# Fitting an antibody to a DUF4274 protein

The surface this antibody covers is mostly helical, with exposed hydrophobic side chains, several acidic ones and short connecting loops. It belongs to a DUF4274 domain-containing protein from Alphaproteobacteria.

Target: MDTAGTMELEPDYRRLKAAWELGYRNREDALHLLFLAWMHWADPPFVTGMTDDPDAENLWLAIFSYFDGEDSADAEFLHVAGLMACIFPWGLGDEVEWASRATRMKERSLDLKPDGFSPEDFLGRSDYGDYFAHQARVSAAQ

Starting antibody Fv: VH: EVKLEESGGGLVQPGGSMKLSCAASGFSSSGHFMDWVRQSPEKGLEWVAEISNKLRNYATNYAESVKGRFTISRDDSRSVVYLQMNNLKPEDTGIYYCTGYQLAYWGQGTTLTVSS VL: DIVLTQSPASLAVSLGQRATISCRASESITIEGYTGLNWFQQKAGQPPKFLIYAASNLVSGVPARFSGSGSGTDFSLIIHPVEEDDTAVYFCQQRYRSPITFGGGTKLEIK

Predicted structure:
């Protein structure tokens, strides 16, 4: 699972957040920022090594909306957003609602990409890739 | 340095009321859920109430044992969280901790004694 | 609510030996490789202190002699070797699903 600290997530978060605030909208960077916003706020700072940012939750929701949320046609976005919501539904809003949305996002992701995602789909994609490659390995071993 | 400081505890008779305060500093408390957790010898640690942030419109949740009697609130301009406790019962006796950032930060606690 | 049952309620362990504290959840609290089970240490007169998050991850500054394990419903906190400073009450805690719940605690004494 995700490692305790030392991933140096904060510099990437601040750089990507600043670009987002200037209007930059690259898909890969947006996926990475979604993950970093989630990691920045969902877990305590002694877990992530990240500094406190009261804007992280709103940023996550803004990026979520940018991808069209659970109505997205992007299978990878639905996959990763679904995992984030599945793990911490209470951290995103109403727990029952977000757990249900997580299930729908995962189902829709599989409808769009029936083979699902493997660790290879995430190789070489920085901390985002390392995290979701690990998640893919854990899911396969189950 | 993160600091959570509870105050307002004391001795109260059954049926009485008490208001606890929690002053937060050293982190952006306004962006986080804040919680009250209490502790007694009989029940151990027991989550009592939470209040969300401004993004969540300050939505609240309560343990069933306190629902309808306790009200959690916050004043972000002062970085303070409150717990208004009404119709107090002996089983509400305990140490009340203010916590934040997913239980990462805890105050030293303030003691409430409800005794007839 | 998810009930966390700790055992034993109290434990006396010789200096330098192993202490094992168990926590059992009333339903699985592992999802997608994440386990929503944390451990707290509470020394006399102090608030609880975060010790282990997500079943097995040590909080920064916690000595390596502490370890956690388990998934699903059965979890353990292991302290080896036990030191004098480890005299405390240990609680498991979950927020896999609201509300937050805690185990009943395990008092560790060094004999």
């Amino acid at each position: 699972m995700d490692t305790a600290g030392t991933m140096e997530l904060e510099p990437d978060y601040r750089r990507l957040k600043a670009a987002w605030e200037l209007g930059y909208r690259n898909r890969e960077d947006a996926l990475h920022l979604l993950f970093l916003a989630w990691m920045h706020w969902a877990d305590p700072p002694f877990v992530t090594g990240m500094t406190d940012d009261p804007d992280a939750e709103n940023l996550w929701l803004a990026i979520f909306s940018y991808f069209d949320g659970e109505d997205s046609a992007d299978a990878e976005f639905l996959h990763v957003a679904g995992l984030m919501a599945c793990i911490f539904p209470w951290g995103l809003g109403d727990e029952v609602e977000w757990a249900s949305r997580a299930t729908r996002m995962k189902e829709r992701s599989l409808d769009l990409k029936p083979d699902g995602f493997s660790p290879e789909d995430f190789l070489g994609r920085s901390d985002y890739g390392d995290y979701f490659a690990h998640q893919a390995r854990v899911s396969a071993a189950q | 340095e993160v600091k959570l400081e509870e105050s307002g505890g004391g001795l109260v008779q059954p049926g009485g009321s008490m208001k606890l305060s929690c002053a937060a500093s050293g982190f952006s408390s306004s962006g986080h859920f804040m919680d009250w957790v209490r502790q007694s010898p009989e029940k151990g640690l027991e989550w009592v109430a939470e209040i969300s942030n401004k993004l969540r419109n300050y939505a609240t949740n309560y343990a069933e044992s306190v629902k309808g009697r306790f009200t959690i609130s916050r004043d972000d301009s002062r970085s303070v969280v409150y717990l208004q406790m009404n119709n107090l019962k002996p089983e509400d006796t305990g140490i009340y901790y203010c916590t934040g950032y997913q239980l990462a930060y805890w105050g030293q606690g303030t003691t409430l004694t409800v005794s007839s | 609510d998810i009930v966390l049952t700790q055992s034993p309620a109290s434990l006396a362990v010789s200096l330098g030996q192993r202490a094992t504290i168990s926590c059992r959840a009333s339903e699985s609290i592992t999802i997608e490789g994440y386990t929503g089970l944390n451990w707290f240490q509470q020394k006399a007169g102090q608030p609880p202190k975060f010790l282990i998050y997500a079943a097995s991850n040590l909080v920064s500054g916690v000595p390596a002699r502490f370890s956690g394990s388990g998934s699903g419903t059965d979890f353990s906190l292991i302290i080896h070797p036990v030191e004098e400073d480890d005299t405390a009450v240990y609680f498991c805690q979950q927020r896999y699903r609201s509300p937050i719940t805690f185990g009943g605690g395990t008092k560790l004494e060094i004999k």

H: and L: mark the binder's heavy and light chains, each numbered sequentially; unprefixed residues are the target's. Each candidate modifies the incumbent, the best design so far. All structures and binding outcomes here are computed, and none has been measured.

## 1. Does H:L55M bind less well than the incumbent?

Result: No, it is predicted to bind about equally. In CDR-H2, methionine lies against E57, N58 and L61 just as leucine does, an apparently neutral exchange of hydrophobic side chains. Leucine stays.

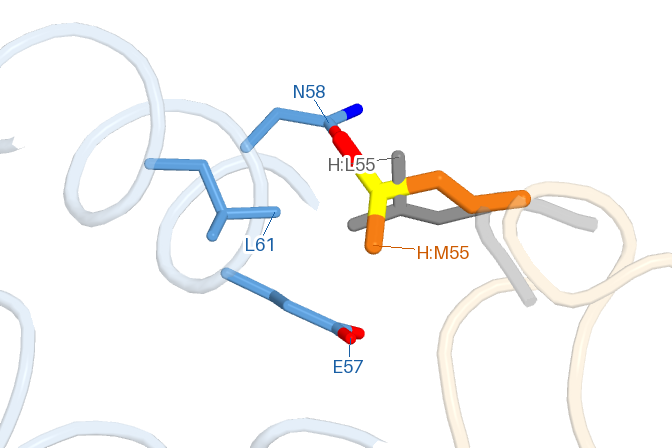
H:L55M beside E57, N58 and L61, with the old side chain gray, the new one orange and target residues blue. Each close-up shows one of several predicted models, with close polar atoms joined by dashes; the description keeps to bonds found in a majority of the models.

## 2. Does H:N53S with H:L55V retain, exceed or fall short of the incumbent's binding?

Result: It exceeds it in the prediction, and both substitutions are kept. Serine preserves asparagine's hydrogen bond to E57, while valine touches E57 and N58 but no longer L61. Smaller residues may suit this part of CDR-H2, though the contacts show no obvious gain.

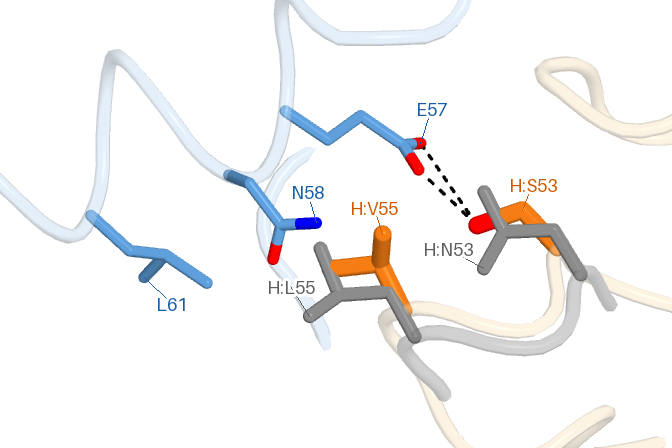
H:L55V and H:N53S with E57, N58 and L61.

## 3. Would H:R56Y, H:Y101I and L:G33S make a stronger or weaker binder?

Result: Weaker, the prediction suggests, so the incumbent stands. Tyrosine trades arginine's E57 salt bridge for hydrogen bonds to E57 and the L92 backbone, and adds packing on L61 and G93. Isoleucine keeps the P45 contact, and serine bonds to Q135. Elsewhere, H:V55 leaves E57 and L:E32 loses its S139 bond. No single cause can be isolated.

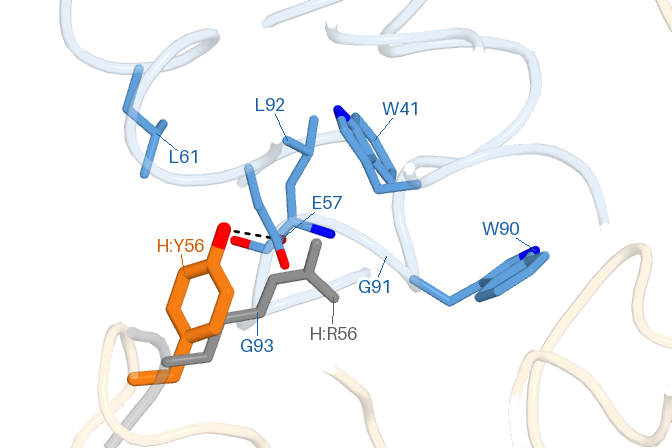
H:R56Y among target residues including E57, L61, L92 and G93.

## 4. Would L:Y34M compromise the binder's hold?

Result: Yes, the predicted hold is far weaker. This CDR-L1 tyrosine rests on I87 and F88; methionine keeps I87 and reaches Q135 but loses F88. A flexible chain may be a poor replacement for the ring here, and tyrosine stays.

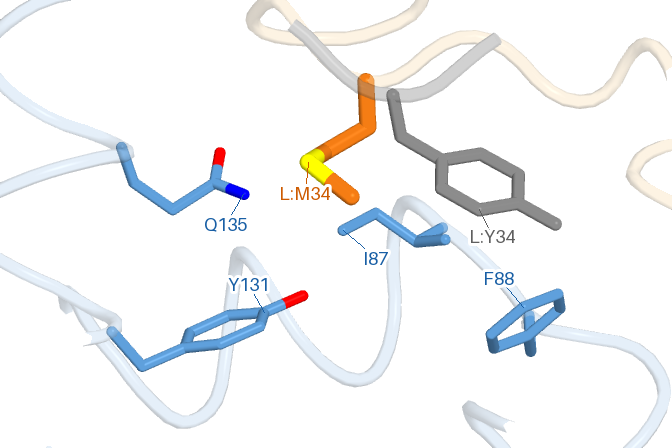
L:Y34M with I87, F88, Y131 and Q135.

## 5. What does L:Y34N do to target engagement?

Result: Predicted engagement drops sharply, and the substitution is set aside. Asparagine keeps I87 and hydrogen-bonds to Y131 and Q135, but F88 is again lost, as is the L:E32 bond to S139. In this background, polar contacts seem unable to replace the aromatic packing.

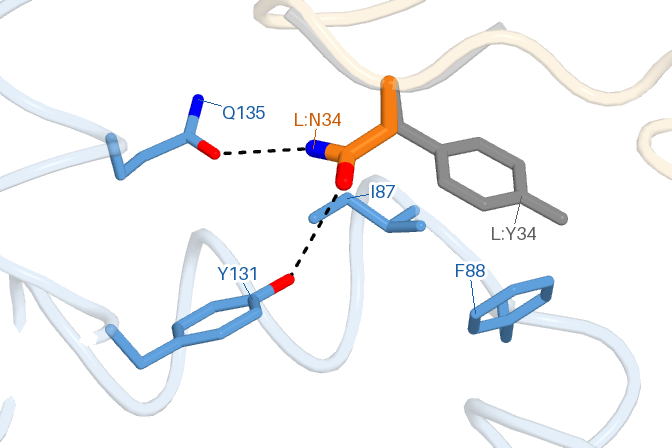
L:Y34N with I87, F88, Y131 and Q135.

## 6. After H:F33R, H:R56F and L:Y34N, how well does the antibody bind?

Result: Better than before, by prediction, and all three carry forward. In CDR-H1, H:F33 only grazes W90, whereas arginine packs against it and bonds to its backbone. H:F56 gives up the E57 salt bridge but spreads across E57, L61, L92 and G93. L:N34 touches I87 and bonds to Q135, still without F88. Since L:Y34N hurts alone, the heavy-chain pair probably offsets or changes its effect.

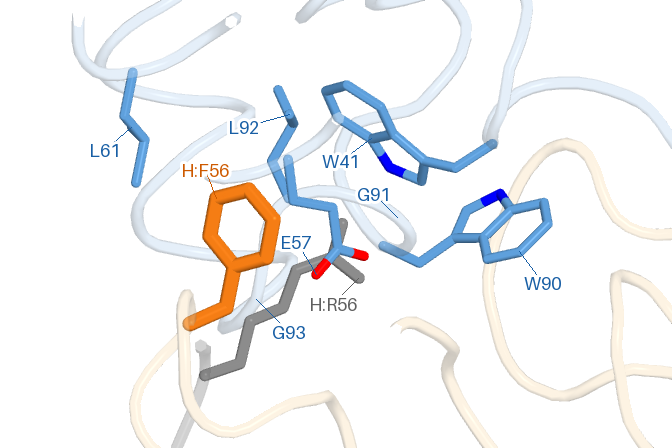
H:R56F among target residues including E57, L61, L92 and G93.

## 7. Does the H:F56Y, H:Y101E, L:N34T variant bind less well than the incumbent?

Result: Yes, far less well in the prediction, and it is dropped. No reliable pose emerges, so its contacts are unknown. In CDR-H3, H:Y101 bonds to the H40 backbone and touches P44, P45 and D52. Glutamate near D52 could be repelled, but the other substitutions may matter too.

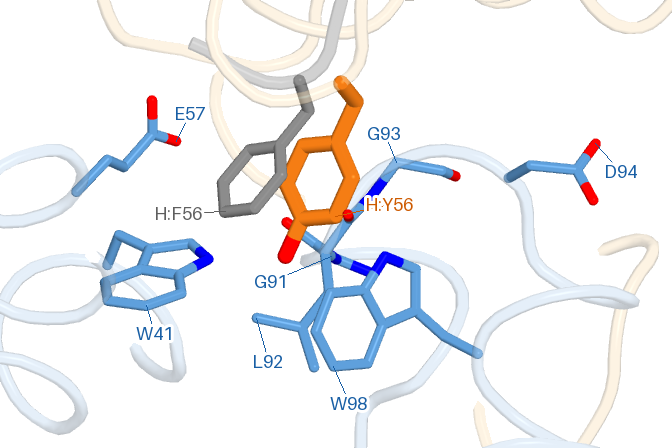
H:F56Y laid onto the earlier design's pose, near E57, G91, L92 and G93.

## 8. Does H:S52K retain, exceed or fall short of the incumbent's binding?

Result: It is predicted to exceed it and joins the incumbent. Serine makes no lasting contact from this CDR-H2 position, while lysine bonds to the W90 backbone and lies against G93. Its length probably brings a donor within reach of a carbonyl oxygen. The L:Y96 backbone also bonds to W90, although H:R33 stops packing there and H:Q102 leaves P44.

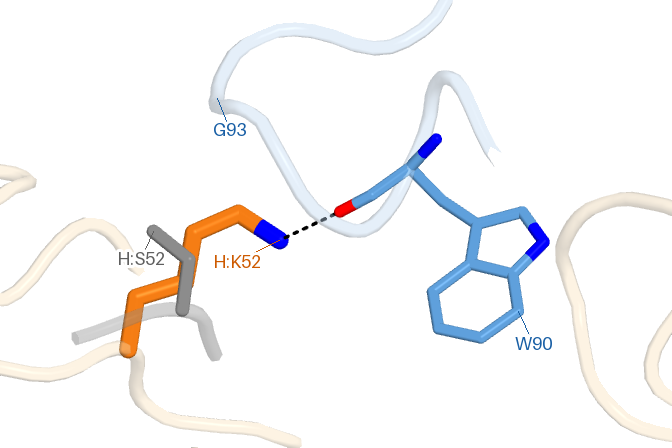
H:S52K with W90 and G93.

## 9. Would H:V55T with L:G36L be a stronger or weaker binder?

Result: Stronger, as modelled, and both are kept. Threonine preserves valine's packing and adds a hydrogen bond to N58. In CDR-L1, leucine replaces a glycine with no stable contact and covers I87 and F88, plausibly recovering what L:Y34 once supplied. H:Y101 also gains D43, and H:Y105 gains F46. Credit cannot be divided between the substitutions.

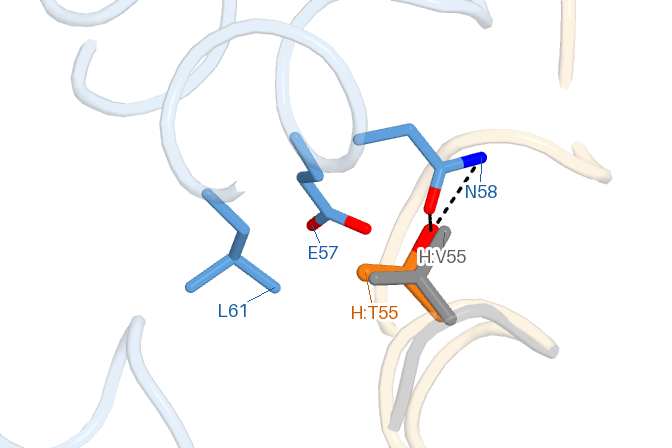
H:V55T with E57, N58 and L61.

## 10. Would H:F27W and L:Y96R compromise the hold?

Result: Unlikely; the predicted hold is about the same, and neither is adopted. H:27 only brushes D52 with either ring, and L:96 in CDR-L3 stays at the fringe of W90. Their marginal placement may explain the tolerance. A new H:K52 bond to the G93 backbone brings no evident benefit.

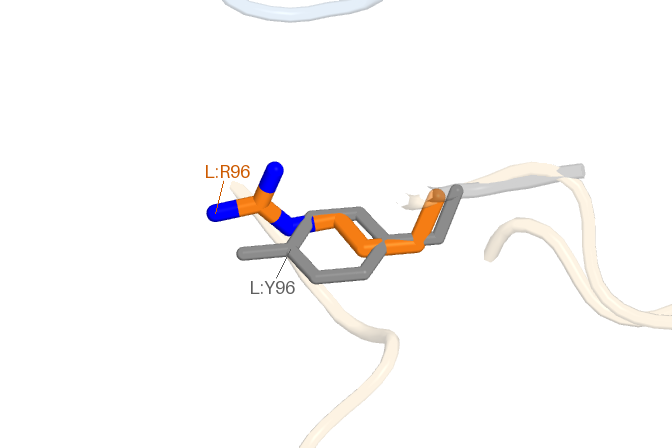
L:Y96R, with no target residue close enough to draw.

## 11. What do H:T55R, L:S60L and L:Y96I do to engagement?

Result: They weaken predicted engagement greatly and are discarded. Arginine keeps the N58 bond and forms a salt bridge with E57, but H:S53 loses its E57 bond, H:F56 leaves L61, and H:K52 swaps G93 packing for a backbone bond. The light-chain positions have little target contact before or after. Arginine may disturb its CDR-H2 neighbours, though it is not tested alone.

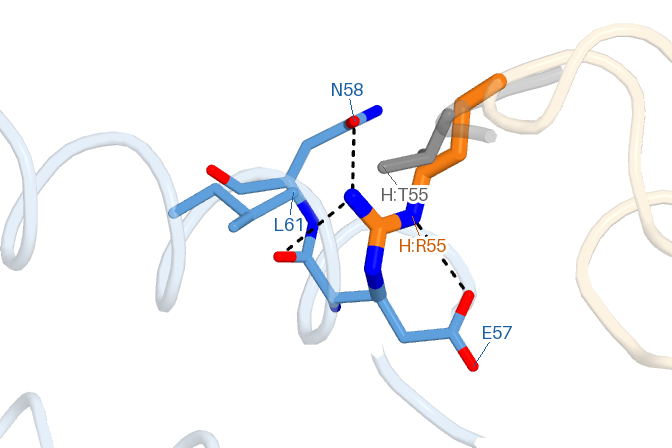
H:T55R with E57, N58 and L61.

## 12. After H:K52R, H:F56L and L:Y96D, how well does the antibody bind?

Result: Much less well, according to the prediction, so the incumbent remains. Arginine keeps the W90 backbone bond but loses G93. Leucine holds L92 and G93 without the ring's reach to E57, L61 and G91, and aspartate scarcely meets W90. CDR-H3 also sheds contacts with D43, P44 and F46. Reduced packing is a plausible cause.

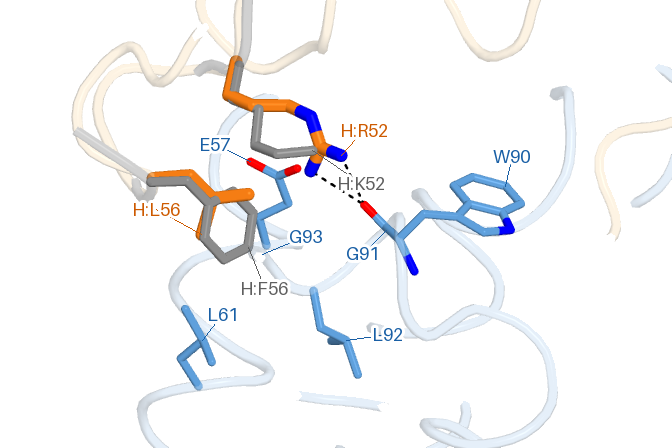
H:F56L and H:K52R with E57, L61 and W90 through G93.

## 13. Does H:G31W bind less well than the incumbent?

Result: Yes, predicted binding is weaker, and glycine stays. Tryptophan presses against P54, which this CDR-H1 glycine only skims, but H:Y101 loses D43 and H:Y105 loses F46. A side chain here may shift how the heavy chain sits.

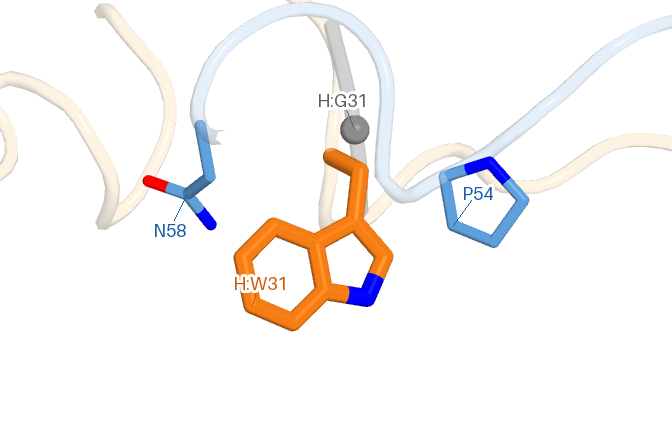
H:G31W with P54 and N58.

## 14. Does H:G31N with H:Y105N retain, exceed or fall short of the incumbent's binding?

Result: It falls far short in the prediction and is dropped. H:N31 touches P54, but H:N105 lacks tyrosine's contact with F46. H:Y101 loses H40 and D43, and L:L36 leaves I87, while H:Q102 gains a bond to the A42 backbone. Losing the glycine, the ring or both could be responsible.

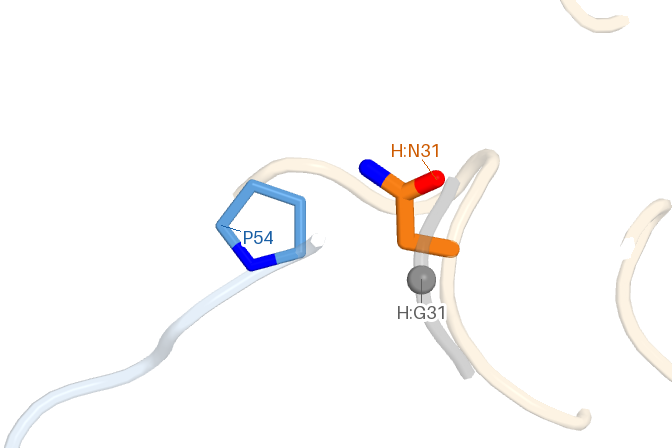
H:G31N beside P54.

## 15. Would L:Y53T be a stronger or weaker binder?

Result: Neither; predicted binding is equivalent, so tyrosine stays. Both residues touch V47 from this framework position, suggesting that the contact needs no aromatic ring.

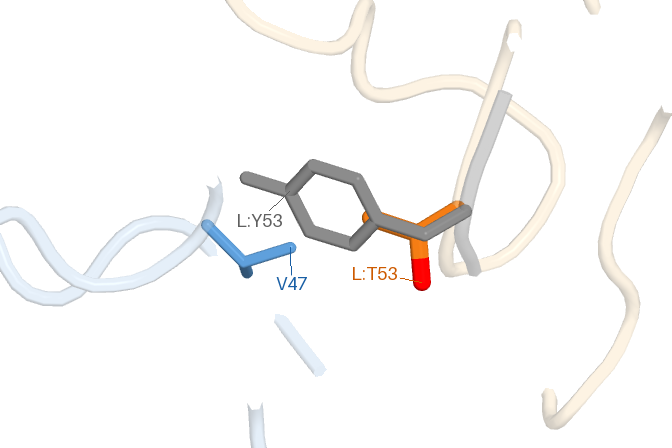
L:Y53T beside V47.

## What the target wants

The best design is candidate 9, with a confidently modelled interface and predicted binding far better than the start. It carries H:F33R, H:S52K, H:N53S, H:L55T, H:R56F, L:Y34N and L:G36L.

Final design: VH: EVKLEESGGGLVQPGGSMKLSCAASGFSSSGHRMDWVRQSPEKGLEWVAEIKSKTFNYATNYAESVKGRFTISRDDSRSVVYLQMNNLKPEDTGIYYCTGYQLAYWGQGTTLTVSS VL: DIVLTQSPASLAVSLGQRATISCRASESITIEGNTLLNWFQQKAGQPPKFLIYAASNLVSGVPARFSGSGSGTDFSLIIHPVEEDDTAVYFCQQRYRSPITFGGGTKLEIK

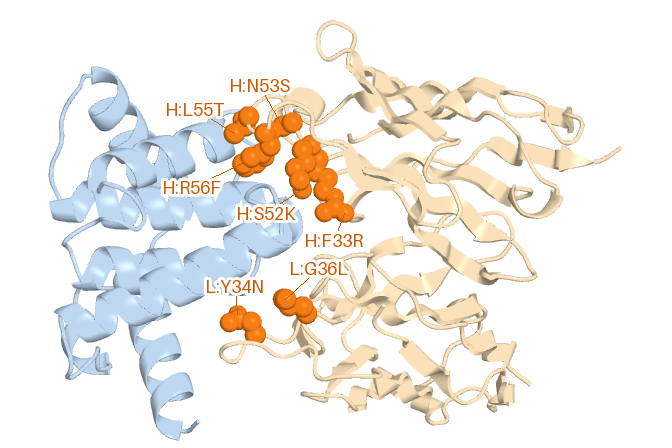
The final complex, with the target pale blue, the binder pale orange and side chains differing from the start as orange spheres.

The predictions favor a long hydrogen-bond donor at H:52 for the W90 backbone, the only gain traced to a lone substitution. Within combinations, they favor small polar residues at H:53 and H:55 facing E57 and N58, phenylalanine at H:56 across L61 and L92, and arginine at H:33. I87 and F88 appear to want hydrophobic cover, from L:Y34 or L:L36.

The interface also rests on H:Y101, H:A104, H:Y105, L:F50 and L:V59 packing around P44, P45 and F46. Polar anchors, never substituted, come from H:S28 and H:H32 at D52, L:E32 at K106, L:R95 at D43 and L:S98 at E95.

The predictions argue against enlarging H:G31, replacing L:Y34 on its own, or trading established packing for extra polar bonds. Judge each new contact together with what the rest of the interface loses.